Designing a minibinder for a Caulobacteraceae glutathione S-transferase family protein

Target sequence: MKLYSVDLSPYATRVRMAIHAKGLDVEIAPPPGGDLKSAEYLAVNPMGKIPALVLDDGTVIPESDTIVEYLEDAYPQRPLRPATPEGKARARLIARVAELYVMTQGLTLFGQMNPAARDQAVVDDAFGKIDEALVHLNHVMGPGPYAVEGDLTTADCALVPLLFFMGVFGQVFGKGDVMAKYGKLGPYWAFIQTDPVMAEGIAEMAEALRVRMGGG

Starting binder sequence: SDDDDEELKREIQEGLKIIDELAEGLNISDEQKAAKALIALIENVPDPTEEQKDILKMVKLMLAFSFMIQ

Co-folded model of the target and the binder:
């Protein structure tokens, strides 16, 4: 199998983390020429998005959540799903709240990154909405130390790359540690960096950022 | 010369304006192309000003973030 991945993508990192947690042997490759709109990449994935998993028979599975569900169905020996229906629902809910409500504001903030052209009212509104989303995320998180409970799950694979992303935005916009004030999310972020699989995924994103900033 | 320096400053500011508009419109692929072009322009300056170095760092950060939201 082959995964088309971009190192800084939180959605691609979600899949890489699941692959590593399950001990799967998957080739990780960038899109051809680094261009998601190239004819060569669009022939693989007409959606023109990352990640995309190519199976040995040539079948292509796009969408990071769908790819992770496929890996869980195809390789059940090292499960990343909670054992109970309630735990499975919590894992899906955590991922969904993070994606729908936190990541949406990341798109708004991307348009505000140049301080000279920044509308501070737009930035303040976006961080207000991030705080509302983090209240909800903190509420739906499990008792810990992982996102659902005592084991690494698909929820952690989804959540950790997005929290890394939020951490970087917090620094860029002078908001500090946006997670520290939340009773579950703050301790969670400190704990999850001690998990070897999550730490490796975070380190991959951090190194990719360092290199792209001019690793010279 | 002073005329060459002013032309360079104007070219950099035009590039930034294009990048900002593309980023705000979430035109990620064209933002990436414009950011790469502006980076190449500034990196070819033999003795960049502190302002030009700051612009370079910011545009590299915008380009990196484009891969985070992609």
């Amino acid at each position: 199998m082959k995964l088309y991945s971009v190192d800084l993508s939180p959605y691609a990192t979600r899949v890489r983390m699941a692959i590593h947690a399950k001990g799967l042997d998957v080739e990780i490759a960038p899109p051809p020429g680094g261009d998601l709109k190239s004819a060569e990449y669009l022939a693989v994935n007409p959606m023109g998005k990352i990640p995309a998993l190519v199976l040995d028979d040539g079948t292509v599975i796009p969408e990071s959540d769908t790819i992770v569900e496929y890996l869980e169905d195809a390789y059940p020996q090292r499960p990343l799903r909670p054992a109970t229906p309630e735990g499975k629902a919590r894992a899906r809910l955590i991922a969904r709240v993070a994606e729908l409500y936190v990541m949406t504001q990341g798109l708004t903030l991307f348009g505000q990154m140049n301080p000279a052209a920044r509308d501070q009212a737009v930035v303040d509104d976006a961080f207000g909405k991030i705080d509302e989303a983090l209240v909800h995320l903190n509420h739906v998180m499990g008792p810990g130390p992982y996102a659902v409970e005592g084991d690494l799950t698909t929820a952690d694979c989804a959540l950790v790359p997005l929290l890394f992303f939020m951490g970087v935005f917090g620094q860029v916009f002078g908001k500090g540690d946006v997670m520290a004030k939340y009773g579950k999310l703050g301790p969670y972020w400190a704990f999850i960096q001690t998990d070897p699989v999550m730490a490796e995924g975070i380190a991959e994103m951090a190194e990719a950022l360092r290199v792209r900033m001019g690793g010279g | 010369s002073d005329d060459d320096d002013e032309e360079l400053k104007r070219e950099i500011q035009e590039g930034l304006k294009i990048i900002d508009e593309l980023a705000e419109g979430l035109n990620i692929s064209d933002e990436q192309k414009a950011a790469k072009a502006l980076i190449a322009l500034i990196e070819n300056v033999p003795d960049p000003t502190e302002e030009q170095k700051d612009i370079l760092k910011m545009v590299k950060l915008m380009l990196a973030f484009s891969f985070m939201i992609q």

The site on this glutathione S-transferase family protein is largely nonpolar. It includes a helical stretch from the target's M103 to M113, the loop carrying N114 and A117, a patch around F165 and F169, and the helix bearing R212 and M213, with V6, L8, S9, L36 and K37 in loops. The 70-residue binder makes most of its contacts through its third helix.

All structures and outcomes here come from computation, not from measurements of binding. Each design is compared with the reference, the leading design at that point, which is initially the starting binder.

1. What does E24K do in the binder's first helix, where the glutamate only grazes the target's G111 and Q112? Predicted affinity increases, and this design becomes the reference. K24 rests against the target's G111 and hydrogen-bonds to the backbone of G111 and A117. The likely reason is that lysine can donate hydrogen bonds to backbone carbonyl oxygens, which a charged glutamate cannot.

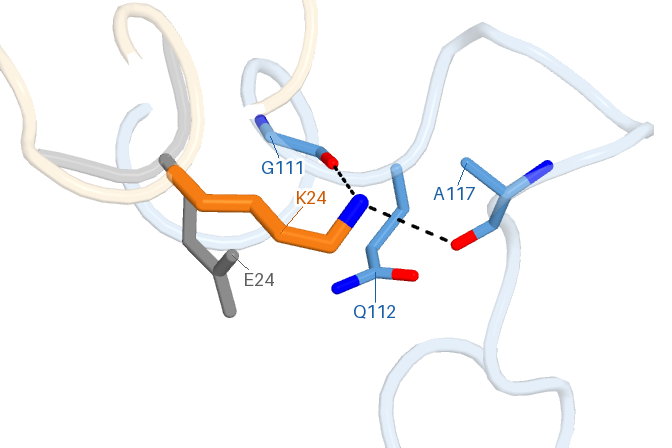
E24K beside the target's G111, Q112 and A117, with the old side chain gray, the new one orange and target residues blue. These views use one predicted model apiece and draw its polar contacts as dashes; the text counts only contacts that most of the models share.

2. How does F67L fare, replacing a third-helix ring that lies against the target's V6 and R212? The edit is predicted to be neutral and is not kept. L67 meets the target's V6, L8 and R212, while the binder's I28 and A64 lose their contacts with the target's F110 and R212, respectively. An aromatic ring appears to be optional here.

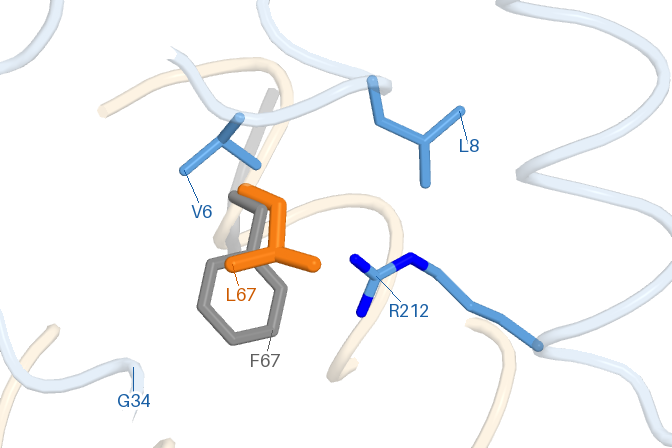
F67L with the target's V6, L8, G34 and R212.

3. What follows from A64L, at a third-helix alanine that touches the target's R212? The edit is predicted to destabilize the complex severely, so the alanine stays. L64 reaches the target's L8 and L209 as well as R212. The added contacts bring no benefit, perhaps because the bulkier side chain crowds a tight space and disturbs how the helix sits.

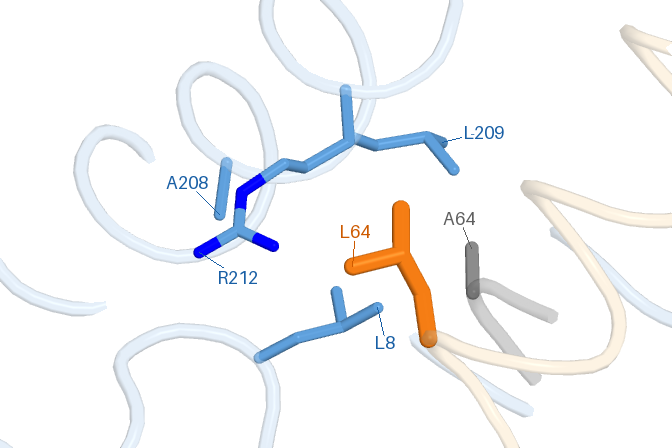
A64L with the target's L8, A208, L209 and R212.

4. What about K57Y+F65M in the third helix, where K57 skims the target's M213 and F65 nestles among its F110, M113, F165, V168, F169 and V172? The pair is predicted to strengthen binding, and both edits enter the reference. Y57 lies against the target's M213, and M65 keeps the old ring's partners except V172. Tyrosine may offer a broader surface, and flexible methionine may fit the nonpolar pocket more easily, but neither edit is tested alone.

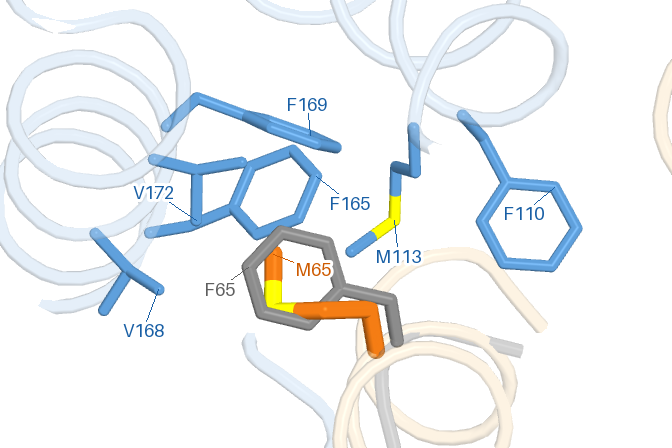
F65M among the target's F110, M113, F165, V168, F169 and V172.

5. What happens with K60L+L61I, when both third-helix residues contact the target's M213 and L61 also meets its M113? By the model, this design is far less likely to bind, and it is dropped. It cannot be placed reliably on the target, so there are no new contacts to interpret. Losing the lysine's charge or branching residue 61 closer to the backbone could each matter.

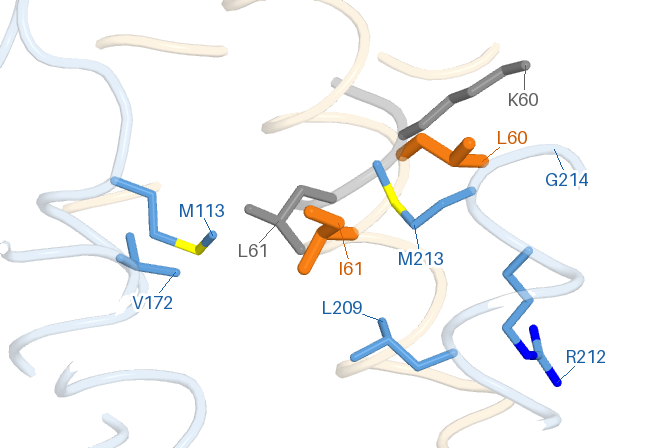
K60L+L61I laid onto the reference's pose, with the target's M113, V172, L209, R212, M213 and G214.

6. How does the complex respond to S29H+I69F, given that second-helix S29 touches the target's K37 and third-helix I69 its L107, F110 and F165? Predicted affinity is essentially unchanged, and the reference stands. H29 stays beside the target's K37, while F69 contacts its G106, L107 and F110. The binder's Q70 gives up the target's L36 and forms a backbone hydrogen bond to its S9. These exchanges may roughly cancel.

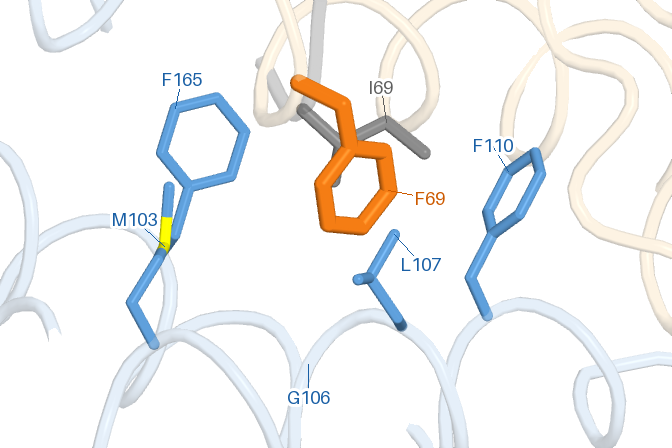
I69F with the target's M103, G106, L107, F110 and F165.

7. What is the effect of Y57P, at the tyrosine resting on the target's M213? The edit is predicted to be neutral, and Y57 is retained. Proline makes only a glancing contact with that methionine. This suggests that the tyrosine's contact contributes little, and hints, without proving it, that F65M matters more in design 4.

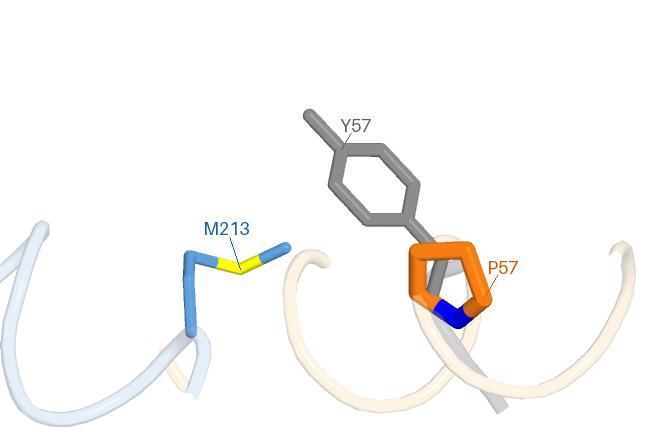
Y57P beside the target's M213.

8. Where does L16V+I69T lead, with first-helix L16 just brushing the target's N114 and I69 against its L107, F110 and F165? Predicted binding holds steady, and neither edit is adopted. V16 remains marginal, and T69 keeps only the target's L107. The backbone hydrogen bond from the binder's Q70 to the target's S9 appears again, possibly offsetting the lost nonpolar contact.

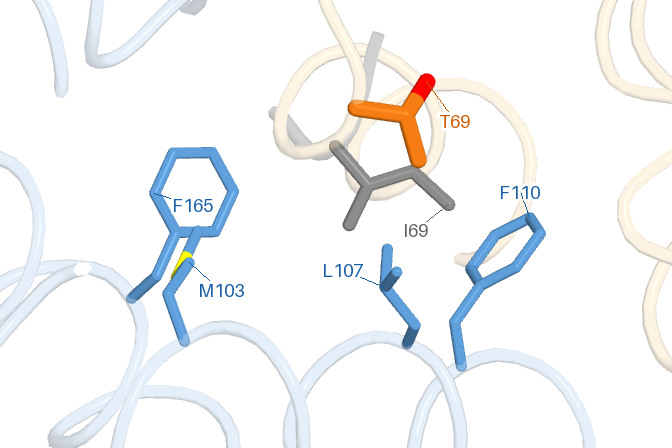
I69T with the target's M103, L107, F110 and F165.

9. What comes of L26G, which removes a loop side chain lying against the target's L107? The design is about as likely to bind, by the model, so the reference is unchanged. G26 has no consistent contact with the target, but the binder's I28 now reaches L107. That neighbor may be standing in for the missing leucine.

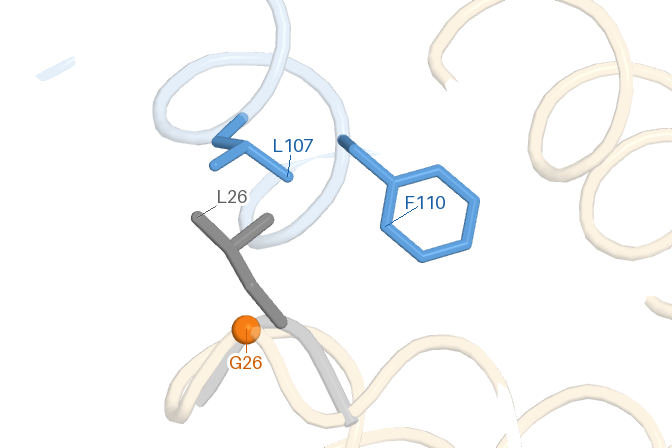
L26G near the target's L107 and F110.

10. How does S29H+Q70N compare, when S29 meets the target's K37 and the terminal Q70 its L36? The pair is predicted to be neutral and is set aside. H29 still touches the target's K37, and N70 lies against its K49 instead of L36. A mobile chain end can probably swap partners at little cost.

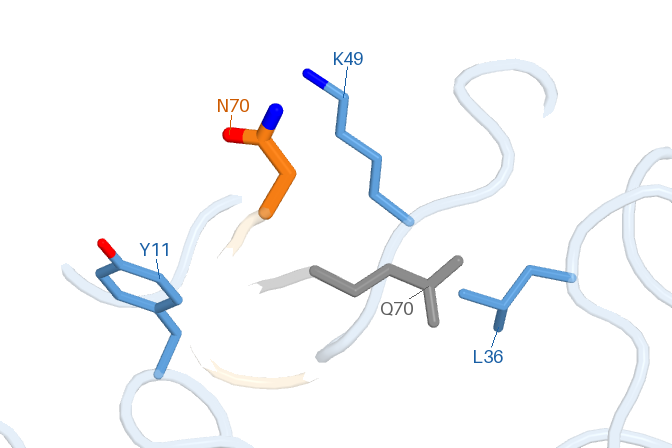
Q70N with the target's Y11, L36 and K49.

11. What does K60R+L61Q do to the lysine beside the target's M213 and the leucine against its M113 and M213? It is predicted to weaken binding greatly and is discarded. The model finds no dependable binding arrangement. Keeping a positive charge at binder position 60 is not enough in this pair. Polar glutamine may suit the methionines poorly, but arginine could also be responsible.

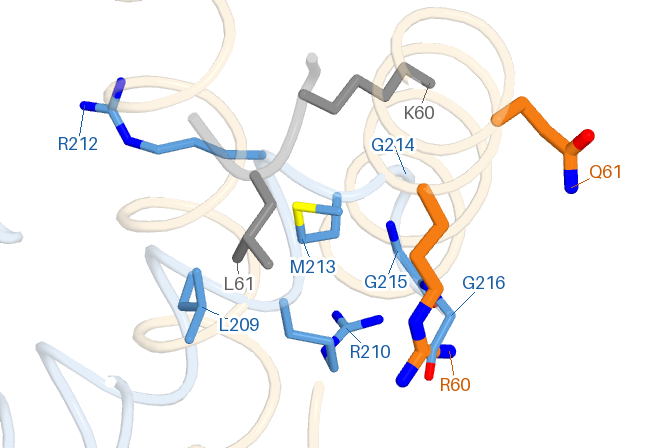
K60R+L61Q laid onto the reference's pose, with the target's L209, R210, R212, M213, G214, G215 and G216.

12. And S29H alone, at the serine next to the target's K37? Predicted affinity stays about level, and S29 remains. The histidine keeps that contact and adds a hydrogen bond to the target's D35. A bond at the rim probably competes with water and yields little.

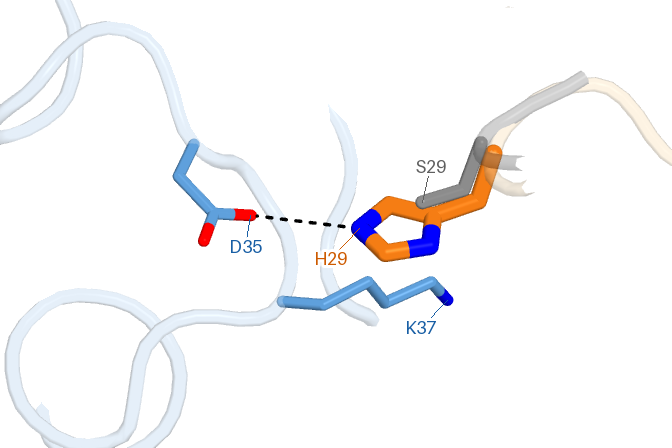
S29H with the target's D35 and K37.

13. What results from L26G+I69F, where both old residues touch the target's L107 and I69 also meets its F110 and F165? The combination is predicted to stabilize the complex and becomes the reference. G26 only grazes the target's L107, while F69 spreads across its M103, G106, L107 and F110. The binder's Q70 gains the backbone hydrogen bond to the target's S9, and K24 loses its bond to the target's G111. Since L26G alone and I69F with S29H are both predicted to be neutral, the edits may cooperate, with the missing leucine leaving room for the ring.

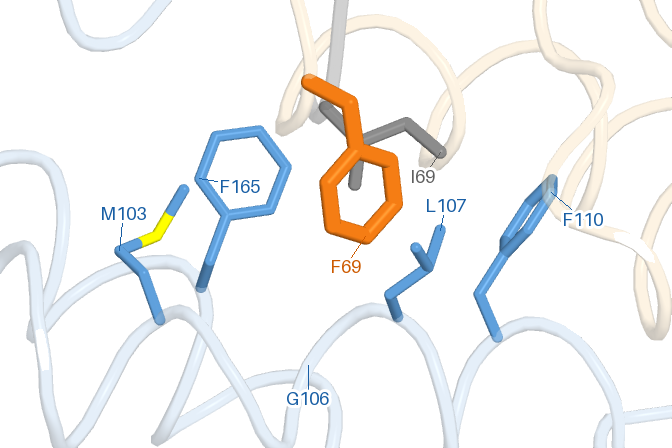
I69F, made alongside L26G, with the target's M103, G106, L107, F110 and F165.

14. How does E31F+L61T turn out, with second-helix E31 against the target's F110 and L61 against its M113 and M213? The pair is predicted to be neutral and is not carried forward. F31 contacts the same target ring, and T61 keeps M213 but loses M113. Leucine is thus not indispensable at binder position 61, although a gain from one edit could mask a loss from the other.

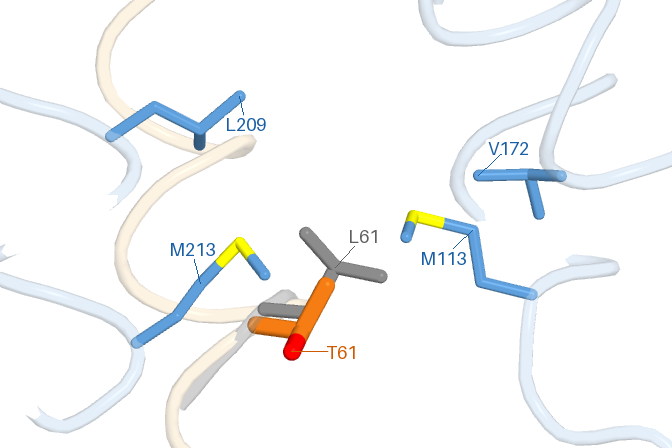
L61T with the target's M113, V172, L209 and M213.

15. What happens with K24E+F69L, when K24 touches the target's G111 and bonds to its A117 backbone, and F69 covers its M103, G106, L107 and F110? Predicted affinity decreases sharply, so K24 and F69 stay. E24 merely skims the target's G111 and Q112, and L69 trades M103 for F165. The binder's M68 shifts from the target's M103 and F169 to L8 and F164. The binder's D20 loses the target's A117, while S29 regains K37. Losing the lysine's hydrogen bond probably contributes, in line with design 1, but F69L may share the cost.

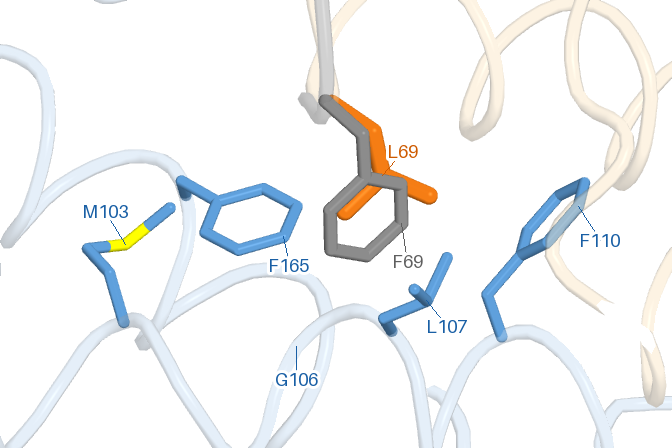
F69L with the target's M103, G106, L107, F110 and F165.

16. What about E31Q+F67Y, where E31 meets the target's F110 and F67 its V6, L8 and R212? The edits are predicted to be neutral and are not kept. Both new residues retain the old partners, suggesting that neither the glutamate's charge nor the added hydroxyl matters much.

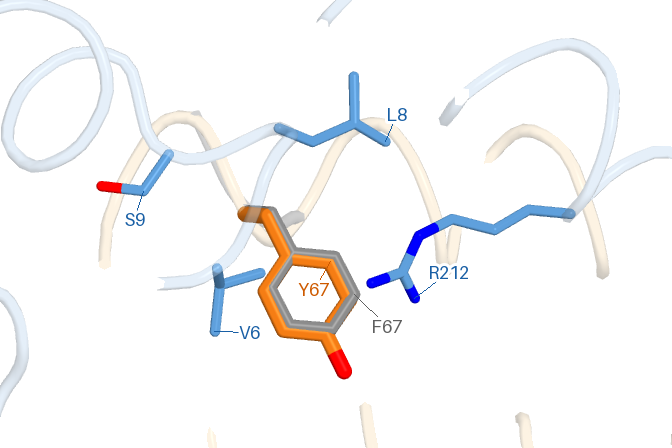
F67Y with the target's V6, L8, S9 and R212.

The best overall is design 13, which carries E24K+L26G+K57Y+F65M+I69F. By the model, it is far more likely to bind than the starting binder, and its interface is predicted with confidence.

Final binder sequence: SDDDDEELKREIQEGLKIIDELAKGGNISDEQKAAKALIALIENVPDPTEEQKDILYMVKLMLAMSFMFQ

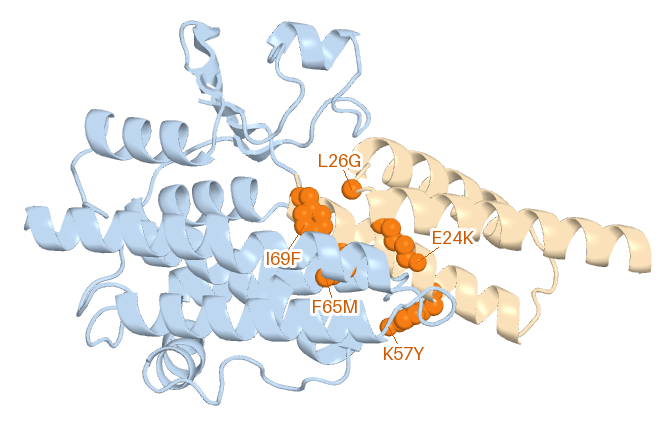
The final complex, with the target pale blue, the binder pale orange and side chains that differ from the start as orange spheres.

What does this target want from a binder? The predictions favor a largely nonpolar third-helix face. The binder's M65 sits among the target's F110, M113, F165, V168 and F169, with M68 alongside, and F69, paired with G26, covers the target's M103, G106, L107 and F110. On the first helix, they favor a hydrogen-bond donor such as lysine at position 24 to reach the target's backbone, next to the binder's D20, which bonds to the target's N114.

Binder position 67 accepts phenylalanine, leucine or tyrosine, and positions 29, 31, 57 and 70 tolerate the changes tried. The predictions favor keeping position 64 small and avoiding glutamate at 24. They also argue for leaving K60 and L61 in place, since both designs that change them together lose a reliable pose, though which position is responsible remains unresolved.